# A nanobody against a phenylalanine loop of catfish CARD8

A phenylalanine in a loop between helices was the most distinctive residue of this site, its aromatic ring offering a broad nonpolar surface. It belonged to caspase recruitment domain-containing protein 8 (CARD8), isoform X5, from the catfish Silurus asotus, and the sequence used may be a single domain of that protein. The binder was a nanobody of 122 residues. All structures and outcomes here were computed, so the effects on binding, however believable, remain unmeasured predictions.

Target sequence: MFIYLSAADFVDKHRDILIQKVSSVMEIADGLLSKEMINDELYSTIRAAATSPEKMRILYTNCLTFRAVKEEYYTILKKKNPHLVDKLENGSSNA

Starting nanobody: QVQLQESGGGLVQAGGSLRLSCAKSGRTDSIFAMGWFRQAPGKEREFVAAIKWLSGSTNYADSVKGRFTILRDKGMNTAYLQMNSLEPEDTAVYYCAALEGNGWDLSDAPFWGQGTQVTVSS

In silico complex, binder last:
């Protein structure tokens, strides 16, 4: 069984785990801002949230409805959290 | 699929203003950038302006900077081109285009409107 996830499918499939495990949320927001994918208002809203899971929920609700943002988010995740991404992808490749 | 419909074209005297609209419909959540191109008779289609949907970041051709403003209304699924200080050289068919990716190169965009005529008389 050879099913390959797109970047968009990966970040959608693993939403709950990523919300719980990713602590470097402002690094993700920095990357999106630098590529002009979000504006200063949304960036500040993410920064103001009290906890990493809250920041991640804002990201998923407000940004990660667009395929282009999902692709960039995946790129940043793979760069900043390579072991988490590898673990989750290896599990998916056995499915 | 995504469909784009332009409106707001017409005849206007030099120095005047028009606002073009481009409404997107269908599966619009995939669209991350929208923009405008124009084509005058006998000329190649040229870039006018583009806007990134979520951030609102804009890019303009040098020939229209300071005169044209691109805007979007996320609730209306519509991009606008406010054209001020119009010149006869702005006369063209204006086309709306949309991209799914994060970029500014709408010349290869997968979605195009059918165009709306803008005529600027002297």
């Amino acid at each position: 069984m050879f099913i390959y996830l797109s970047a968009a499918d990966f970040v959608d499939k693993h939403r709950d785990i990523l919300i719980q495990k990713v602590s470097s949320v402002m690094e993700i927001a920095d990357g999106l801002l630098s590529k002009e994918m979000i504006n200063d208002e949304l960036y500040s809203t993410i920064r103001a949230a009290a906890t990493s899971p809250e920041k991640m929920r804002i990201l998923y609700t407000n940004c990660l409805t667009f395929r282009a943002v999902k692709e960039e988010y995946y790129t940043i995740l793979k760069k900043k959290n390579p072991h988490l991404v590898d673990k989750l992808e290896n599990g998916s490749s056995n499915a | 699929q995504v469909q784009l419909q332009e409106s707001g074209g017409g005849l206007v005297q030099a120095g005047g203003s028009l606002r073009l609209s481009c409404a997107k419909s269908g599966r619009t959540d995939s669209i991350f950038a929208m923009g405008w191109f124009r084509q005058a008779p006998g000329k190649e289609r040229e870039f006018v302006a583009a806007i990134k949907w979520l951030s609102g970041s804009t890019n303009y051709a040098d020939s229209v900077k300071g005169r044209f403003t691109i805007l979007r209304d996320k609730g209306m699924n519509t991009a606008y081109l406010q054209m001020n200080s119009l010149e006869p050289e702005d006369t063209a068919v204006y086309y709306c285009a949309a991209l799914e990716g994060n970029g500014w190169d709408l010349s290869d965009a997968p979605f195009w409107g059918q165009g709306t005529q803008v005529t600027v008389s002297s």

Residues are numbered sequentially along each chain, not by an antibody scheme. The phenylalanine was the target's Phe66, and a neighbouring target stretch, Lys35 to Asn39, supplied much of the remaining site.

In the starting model, the binder's Phe32, in CDR1, lay against Met37, Phe66, Ala68 and Val69. In CDR2, Trp53 and Leu54 also met Phe66, while Lys52 formed a salt bridge with the target's Glu36. The binder's Lys52, Ser55 and Asn102 made hydrogen bonds to the target backbone. Every mutation below was in the nanobody, and each variant was built from and compared with the current lead, the best design up to that point.

## CDR2 and CDR1 around the target loops

The first variant changed leucine 54 to lysine in CDR2, where the leucine had rested against the target's Cys63 and Phe66. It ranked worse and was dropped. No reliable bound structure emerged, so the lysine's contacts were unknown. A charged group is costly to strip of water, and this nonpolar patch probably offered nothing in return.

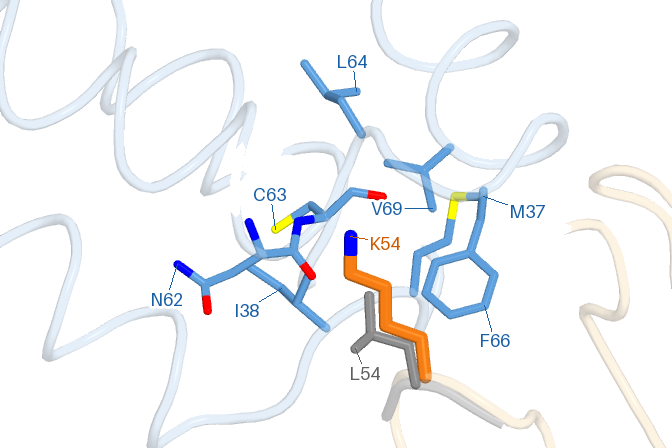
Leucine 54 to lysine, laid onto the earlier pose near the target's Cys63 and Phe66, with the old side chain gray, the new one orange and target residues blue. In every panel, a dashed line is a polar contact in that particular model; the text follows the consensus of the predictions, so the two can differ.

In CDR1, aspartate 29 to serine replaced a residue that only grazed the target's Thr65 and Phe66. The mutation was predicted to be harmless but no help, and it was not kept. Serine brushed the same residues, suggesting that the acidic group had contributed little.

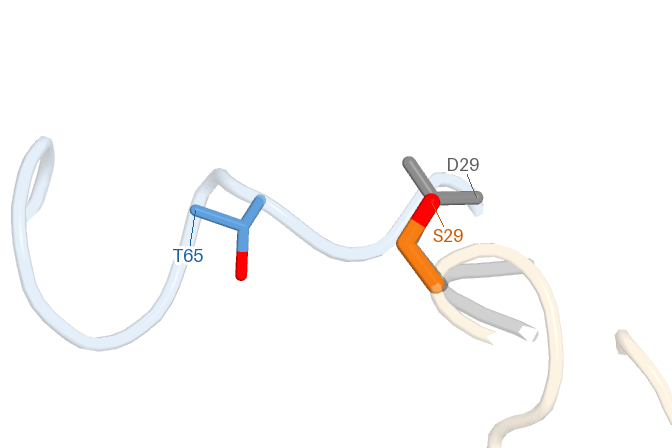
Aspartate 29 to serine, beside the target's Thr65.

Serine 57 to aspartate altered a CDR2 residue in faint contact with the target's Glu36. The result was a predicted loss, leaving the starting design as the current lead. The variant could not be placed on the target with confidence. Repulsion between the new carboxylate and Glu36 was a likely cause.

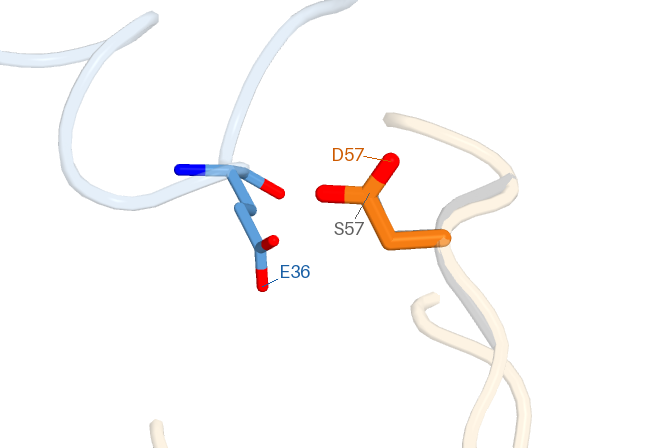
Serine 57 to aspartate, overlaid on the earlier pose next to the target's Glu36.

## The CDR3 edge beside Ala68

Glycine 101 to threonine added a side chain where CDR3 just reached the target's Ala68. This variant was predicted to bind more tightly and became the current lead. The threonine's contact with Ala68 was equally light, so the interface did not explain the gain. A branched residue allows fewer backbone conformations than glycine and may have steadied the loop.

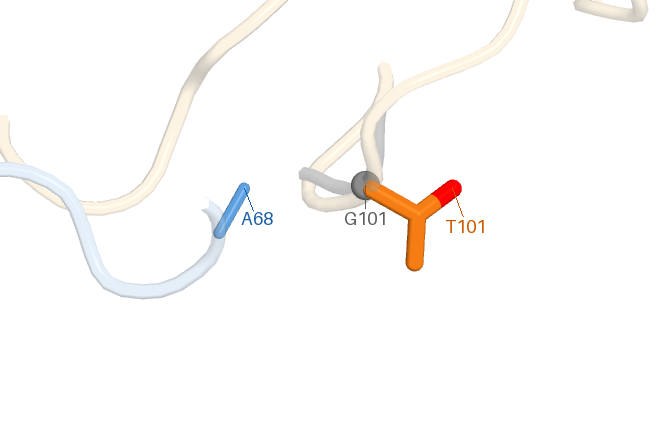
Glycine 101 to threonine, near the target's Ala68.

Next door, glutamate 100 to aspartate shortened another residue that skimmed the target's Ala68. The variant ranked far worse and was set aside, having produced no dependable pose. The charge was unchanged and the original contact marginal, so the contacts gave no account of so large a drop in this background.

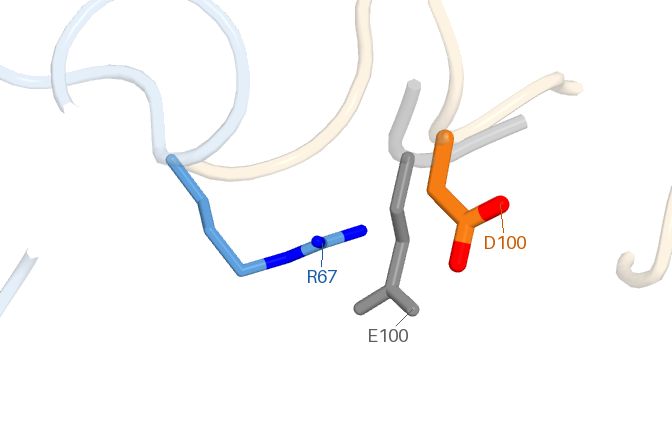
Glutamate 100 to aspartate, with the target's Arg67 drawn.

## The CDR2 contact face and its surroundings

Serine 55 to glycine removed the side chain of a CDR2 residue that hydrogen-bonded to the backbone of the target's Glu36 and sat against Met37 and Ile38. A large predicted loss followed, and the serine stayed. The variant had no convincing bound model. Serine's small polar side chain probably fitted closely against this target loop, whereas glycine would have given up that fit and loosened CDR2.

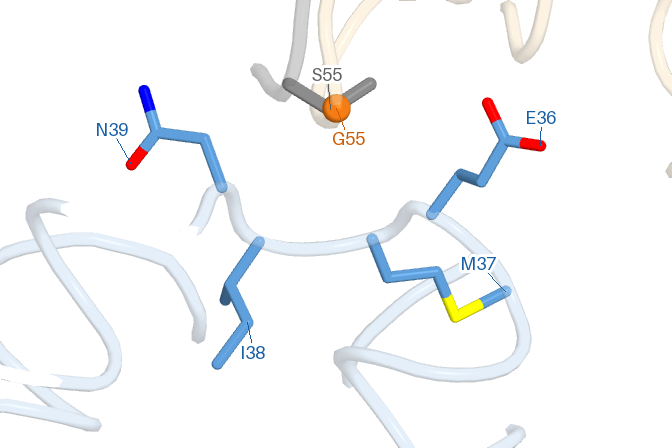
Serine 55 to glycine, facing the target's Glu36, Met37, Ile38 and Asn39.

Tryptophan 53 to leucine put a smaller hydrophobic residue where the CDR2 indole had leaned on the target's Phe66. It was predicted to be helpful and was carried forward. Leucine still touched Phe66, and the binder's framework residue Met76 now reached the ring too. The binder's Asp29 gained a backbone-to-backbone hydrogen bond with the target's Arg67. Less favorably, the binder's Arg27 came near that same positive charge, and Lys52 stopped packing against Glu36. Removing bulk may have let the nanobody settle more closely around the phenylalanine loop.

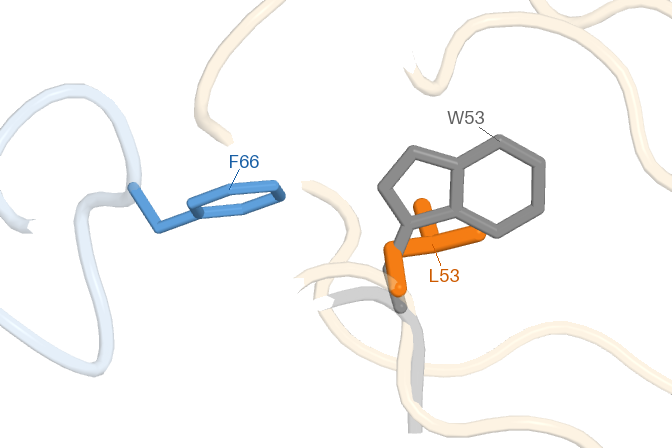
Tryptophan 53 to leucine, against the target's Phe66.

Isoleucine 31 to valine trimmed a CDR1 residue at the fringe of the target's Phe66. The variant ranked about level with the current lead and was not adopted. Valine kept the same glancing contact, so the missing carbon apparently mattered little.

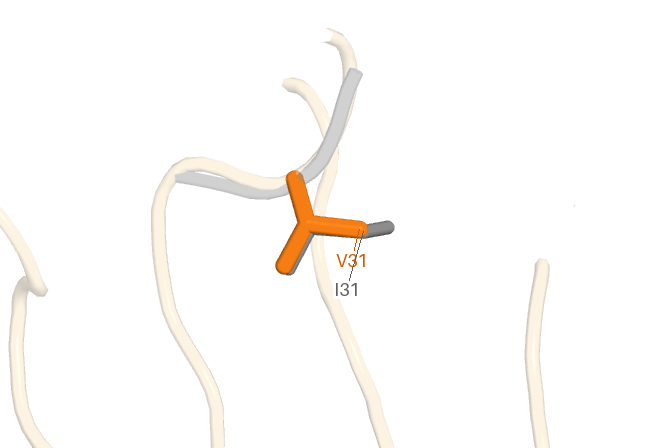
Isoleucine 31 to valine, with no target residue close enough to draw.

Aspartate 108 to glycine changed a CDR3 position that had no lasting contact with the target. It brought a predicted gain, and the variant took over as the current lead. Glycine made no steady contact either, but the binder's Lys52 regained its packing on the target's Glu36. The effect was presumably indirect, perhaps through loop shape or through removing negative charge from a binder facing an acidic residue.

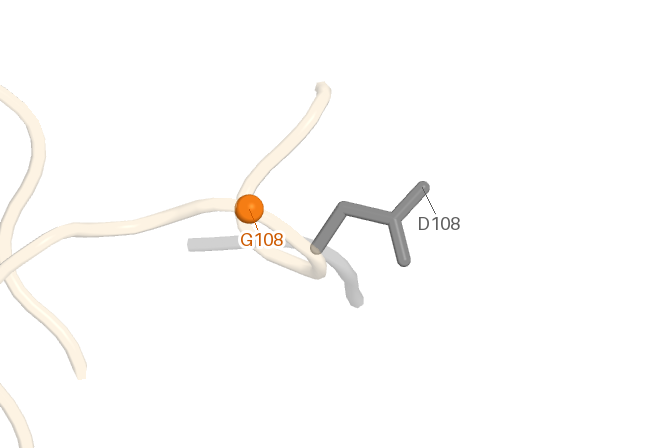
Aspartate 108 to glycine, too far from the target for any of its residues to appear.

Isoleucine 31 to valine was then tried on this new background, where the isoleucine still only brushed the target's Phe66. The ranking was essentially unchanged, and the current lead stood. Valine again made only slight contact, consistent with a position indifferent between these similar side chains.

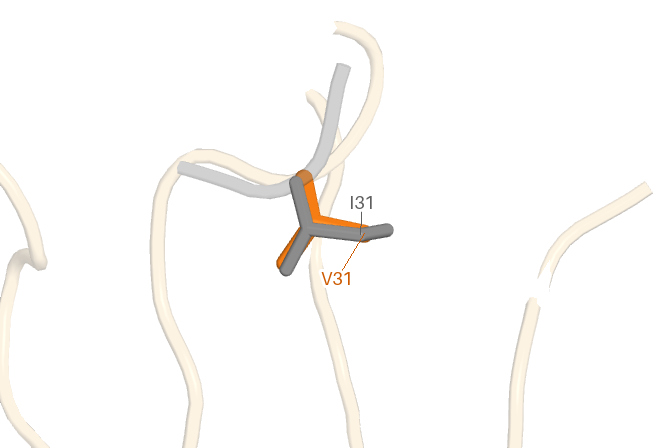
Isoleucine 31 to valine in the updated design, with no target residue in drawing range.

## CDR1, CDR2 and the Arg67 flank

One variant combined serine 30 to arginine, leucine 54 to glutamate and serine 55 to aspartate. In CDR1, Ser30 had lightly touched the target's Arg67. In CDR2, Leu54 had covered Ile38, Cys63 and Phe66, while Ser55 had packed against Met37 and Ile38, with hydrogen bonds to the Glu36 backbone and, through its own backbone, to Asn39.

The combination was predicted to bind far more weakly and was discarded. No trustworthy pose was found, and no single mutation could be blamed. Each had a plausible cost: arginine beside the target's Arg67, glutamate on a nonpolar patch, and aspartate near backbone carbonyls and the acidic Glu36.

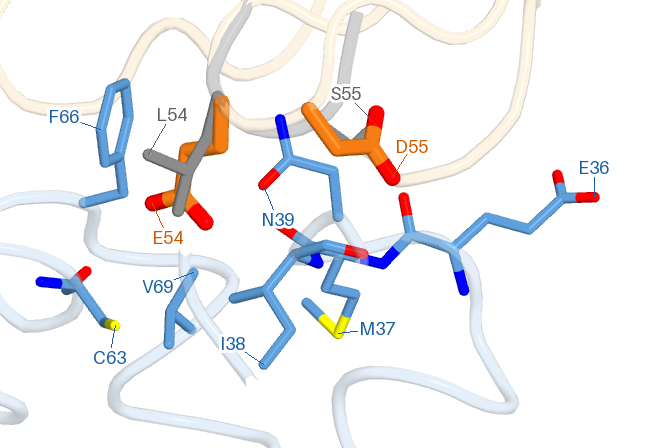
Leucine 54 to glutamate and serine 55 to aspartate, laid onto the earlier pose among the target's Glu36 to Asn39, Cys63 and Phe66.

Another combination joined serine 30 to leucine, isoleucine 31 to valine and glutamate 100 to aspartate. The original residues had made only marginal contact with the target's Arg67, Phe66 and Ala68, respectively. This variant ranked better, and all three mutations entered the current lead.

Leu30 now packed against Arg67, whose side chain has a nonpolar stem that can support a leucine. Val31 and Asp100 remained peripheral, while the binder's Lys52 lost its hydrogen bond to the Lys35 backbone and its packing on Glu36. The new leucine contact was a plausible source of the gain, but no variant isolated it. Asp100 had been predicted to be very harmful on its own in an earlier design, so its effect seemed to depend on context.

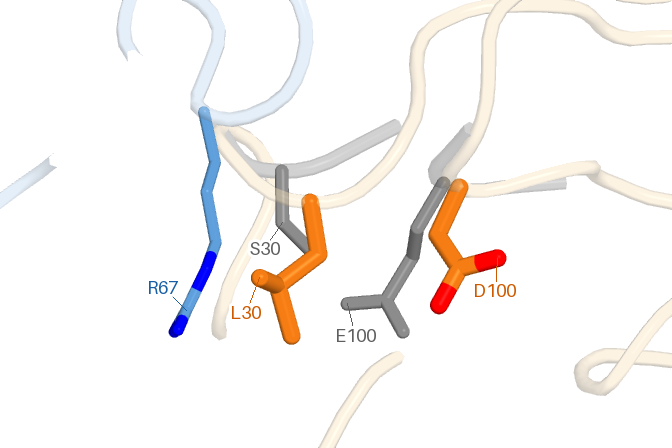
Serine 30 to leucine and glutamate 100 to aspartate, around the target's Arg67.

Arginine 27 to lysine exchanged the CDR1 residue whose positive charge lay close to the target's Arg67. There was neither a predicted gain nor a loss to speak of, and the arginine remained. Lysine had no persistent target contact, which suggested that the nearness of the like charges had cost little.

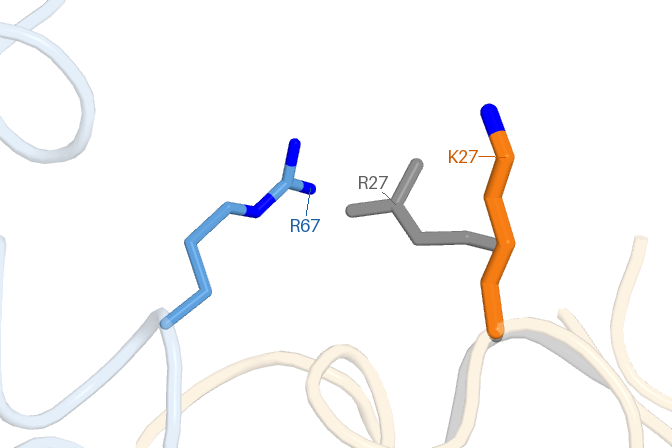
Arginine 27 to lysine, near the target's Arg67.

Alanine 33 to valine enlarged a CDR1 residue that adjoined the binder's Phe32 but made no steady contact with the target. The variant was predicted to bind more tightly and became the current lead. Valine also stayed clear of the target, though the binder's Lys52 once more packed on Glu36. Better filling within the nanobody may have supported the binding loops, but the contacts did not establish this.

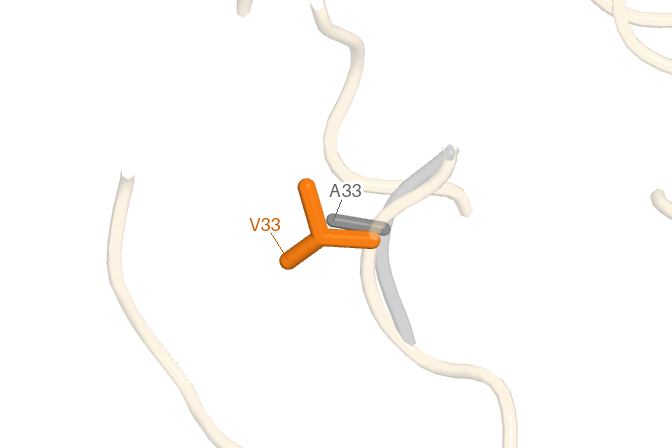
Alanine 33 to valine, with no target residue near enough to be shown.

## Along the target's Lys35 to Ile38 stretch

Asparagine 102 to phenylalanine replaced a CDR3 residue that hydrogen-bonded to the backbone of the target's Lys35 and lay against Met37. The mutation was predicted to be very harmful and was rejected. The complex could no longer be modelled with confidence. A phenyl ring cannot make the hydrogen bonds of an amide, and it may also have been too large for the space.

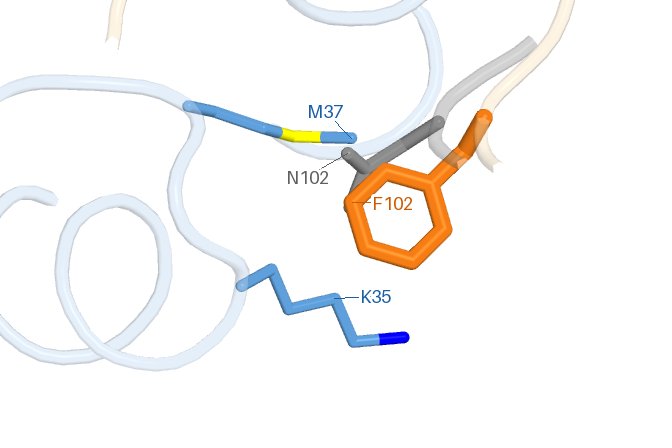
Asparagine 102 to phenylalanine, beside the target's Lys35 and Met37.

Leucine 30 to valine, leucine 54 to serine and serine 57 to asparagine were introduced together. Leu30 had rested on the target's Arg67, Leu54 had spanned Ile38, Leu42, Cys63 and Phe66, and Ser57 had grazed Glu36. The variant ranked worse, so the current lead was retained.

Val30 scarcely reached Arg67. Ser54 still touched Phe66 and formed a hydrogen bond to the Met37 backbone, but gave up the leucine's other contacts. Asn57 hydrogen-bonded to Glu36. The lost nonpolar packing probably outweighed the new hydrogen bonds, although the individual effects could not be separated.

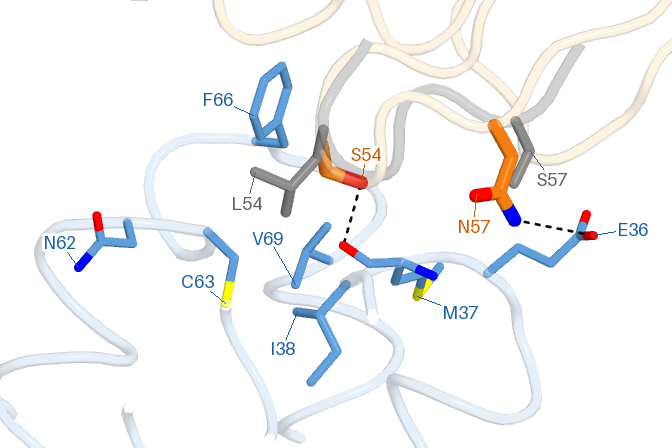
Leucine 54 to serine and serine 57 to asparagine, near the target's Glu36, Met37, Ile38, Cys63 and Phe66.

## The whole interface

The best design overall was the variant that introduced Val33. It also carried Leu30, Val31, Leu53, Asp100, Thr101 and Gly108. It ranked far better than the starting nanobody, and its interface was predicted with confidence.

Final nanobody: QVQLQESGGGLVQAGGSLRLSCAKSGRTDLVFVMGWFRQAPGKEREFVAAIKLLSGSTNYADSVKGRFTILRDKGMNTAYLQMNSLEPEDTAVYYCAALDTNGWDLSGAPFWGQGTQVTVSS

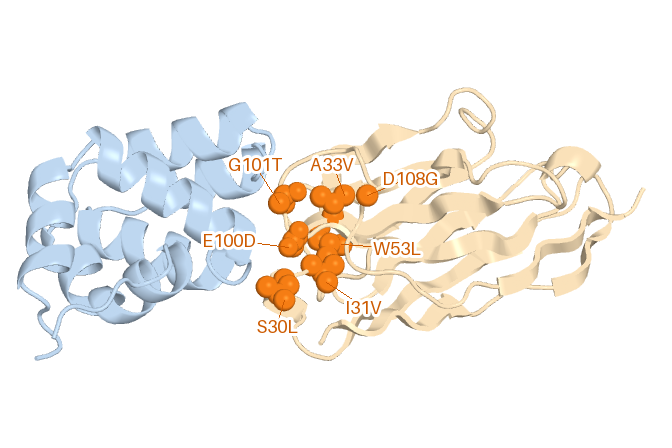
The final complex, with the target pale blue, the binder pale orange and side chains that differ from the start shown as orange spheres.

## What this target wants from a binder

The predictions favored a nonpolar enclosure for the target's Phe66, built from the binder's Phe32, Leu53, Leu54 and Met76, although positions 32 and 76 were never varied. Leucine was preferred to tryptophan at 53. At 54, leucine also reached Ile38, Leu42 and Cys63, and every variant with a charged or polar residue there ranked worse. On the flank, the favored design laid Leu30 against the target's Arg67 and bonded to that residue's backbone through Asp29.

Along the target's Lys35 to Asn39 stretch, the models favored small polar side chains that could bond to backbone, namely the binder's Ser55 and Asn102, with the unvaried Lys52 pairing with Glu36. They argued against glycine at 55, a bulky ring at 102 and added negative charge in CDR2, particularly near Glu36.

Positions with little or no target contact also mattered. Val33, Thr101 and Gly108 each gave a predicted gain, possibly by shaping the loops, while the mixed results for Asp100 suggested retesting such mutations in each new background.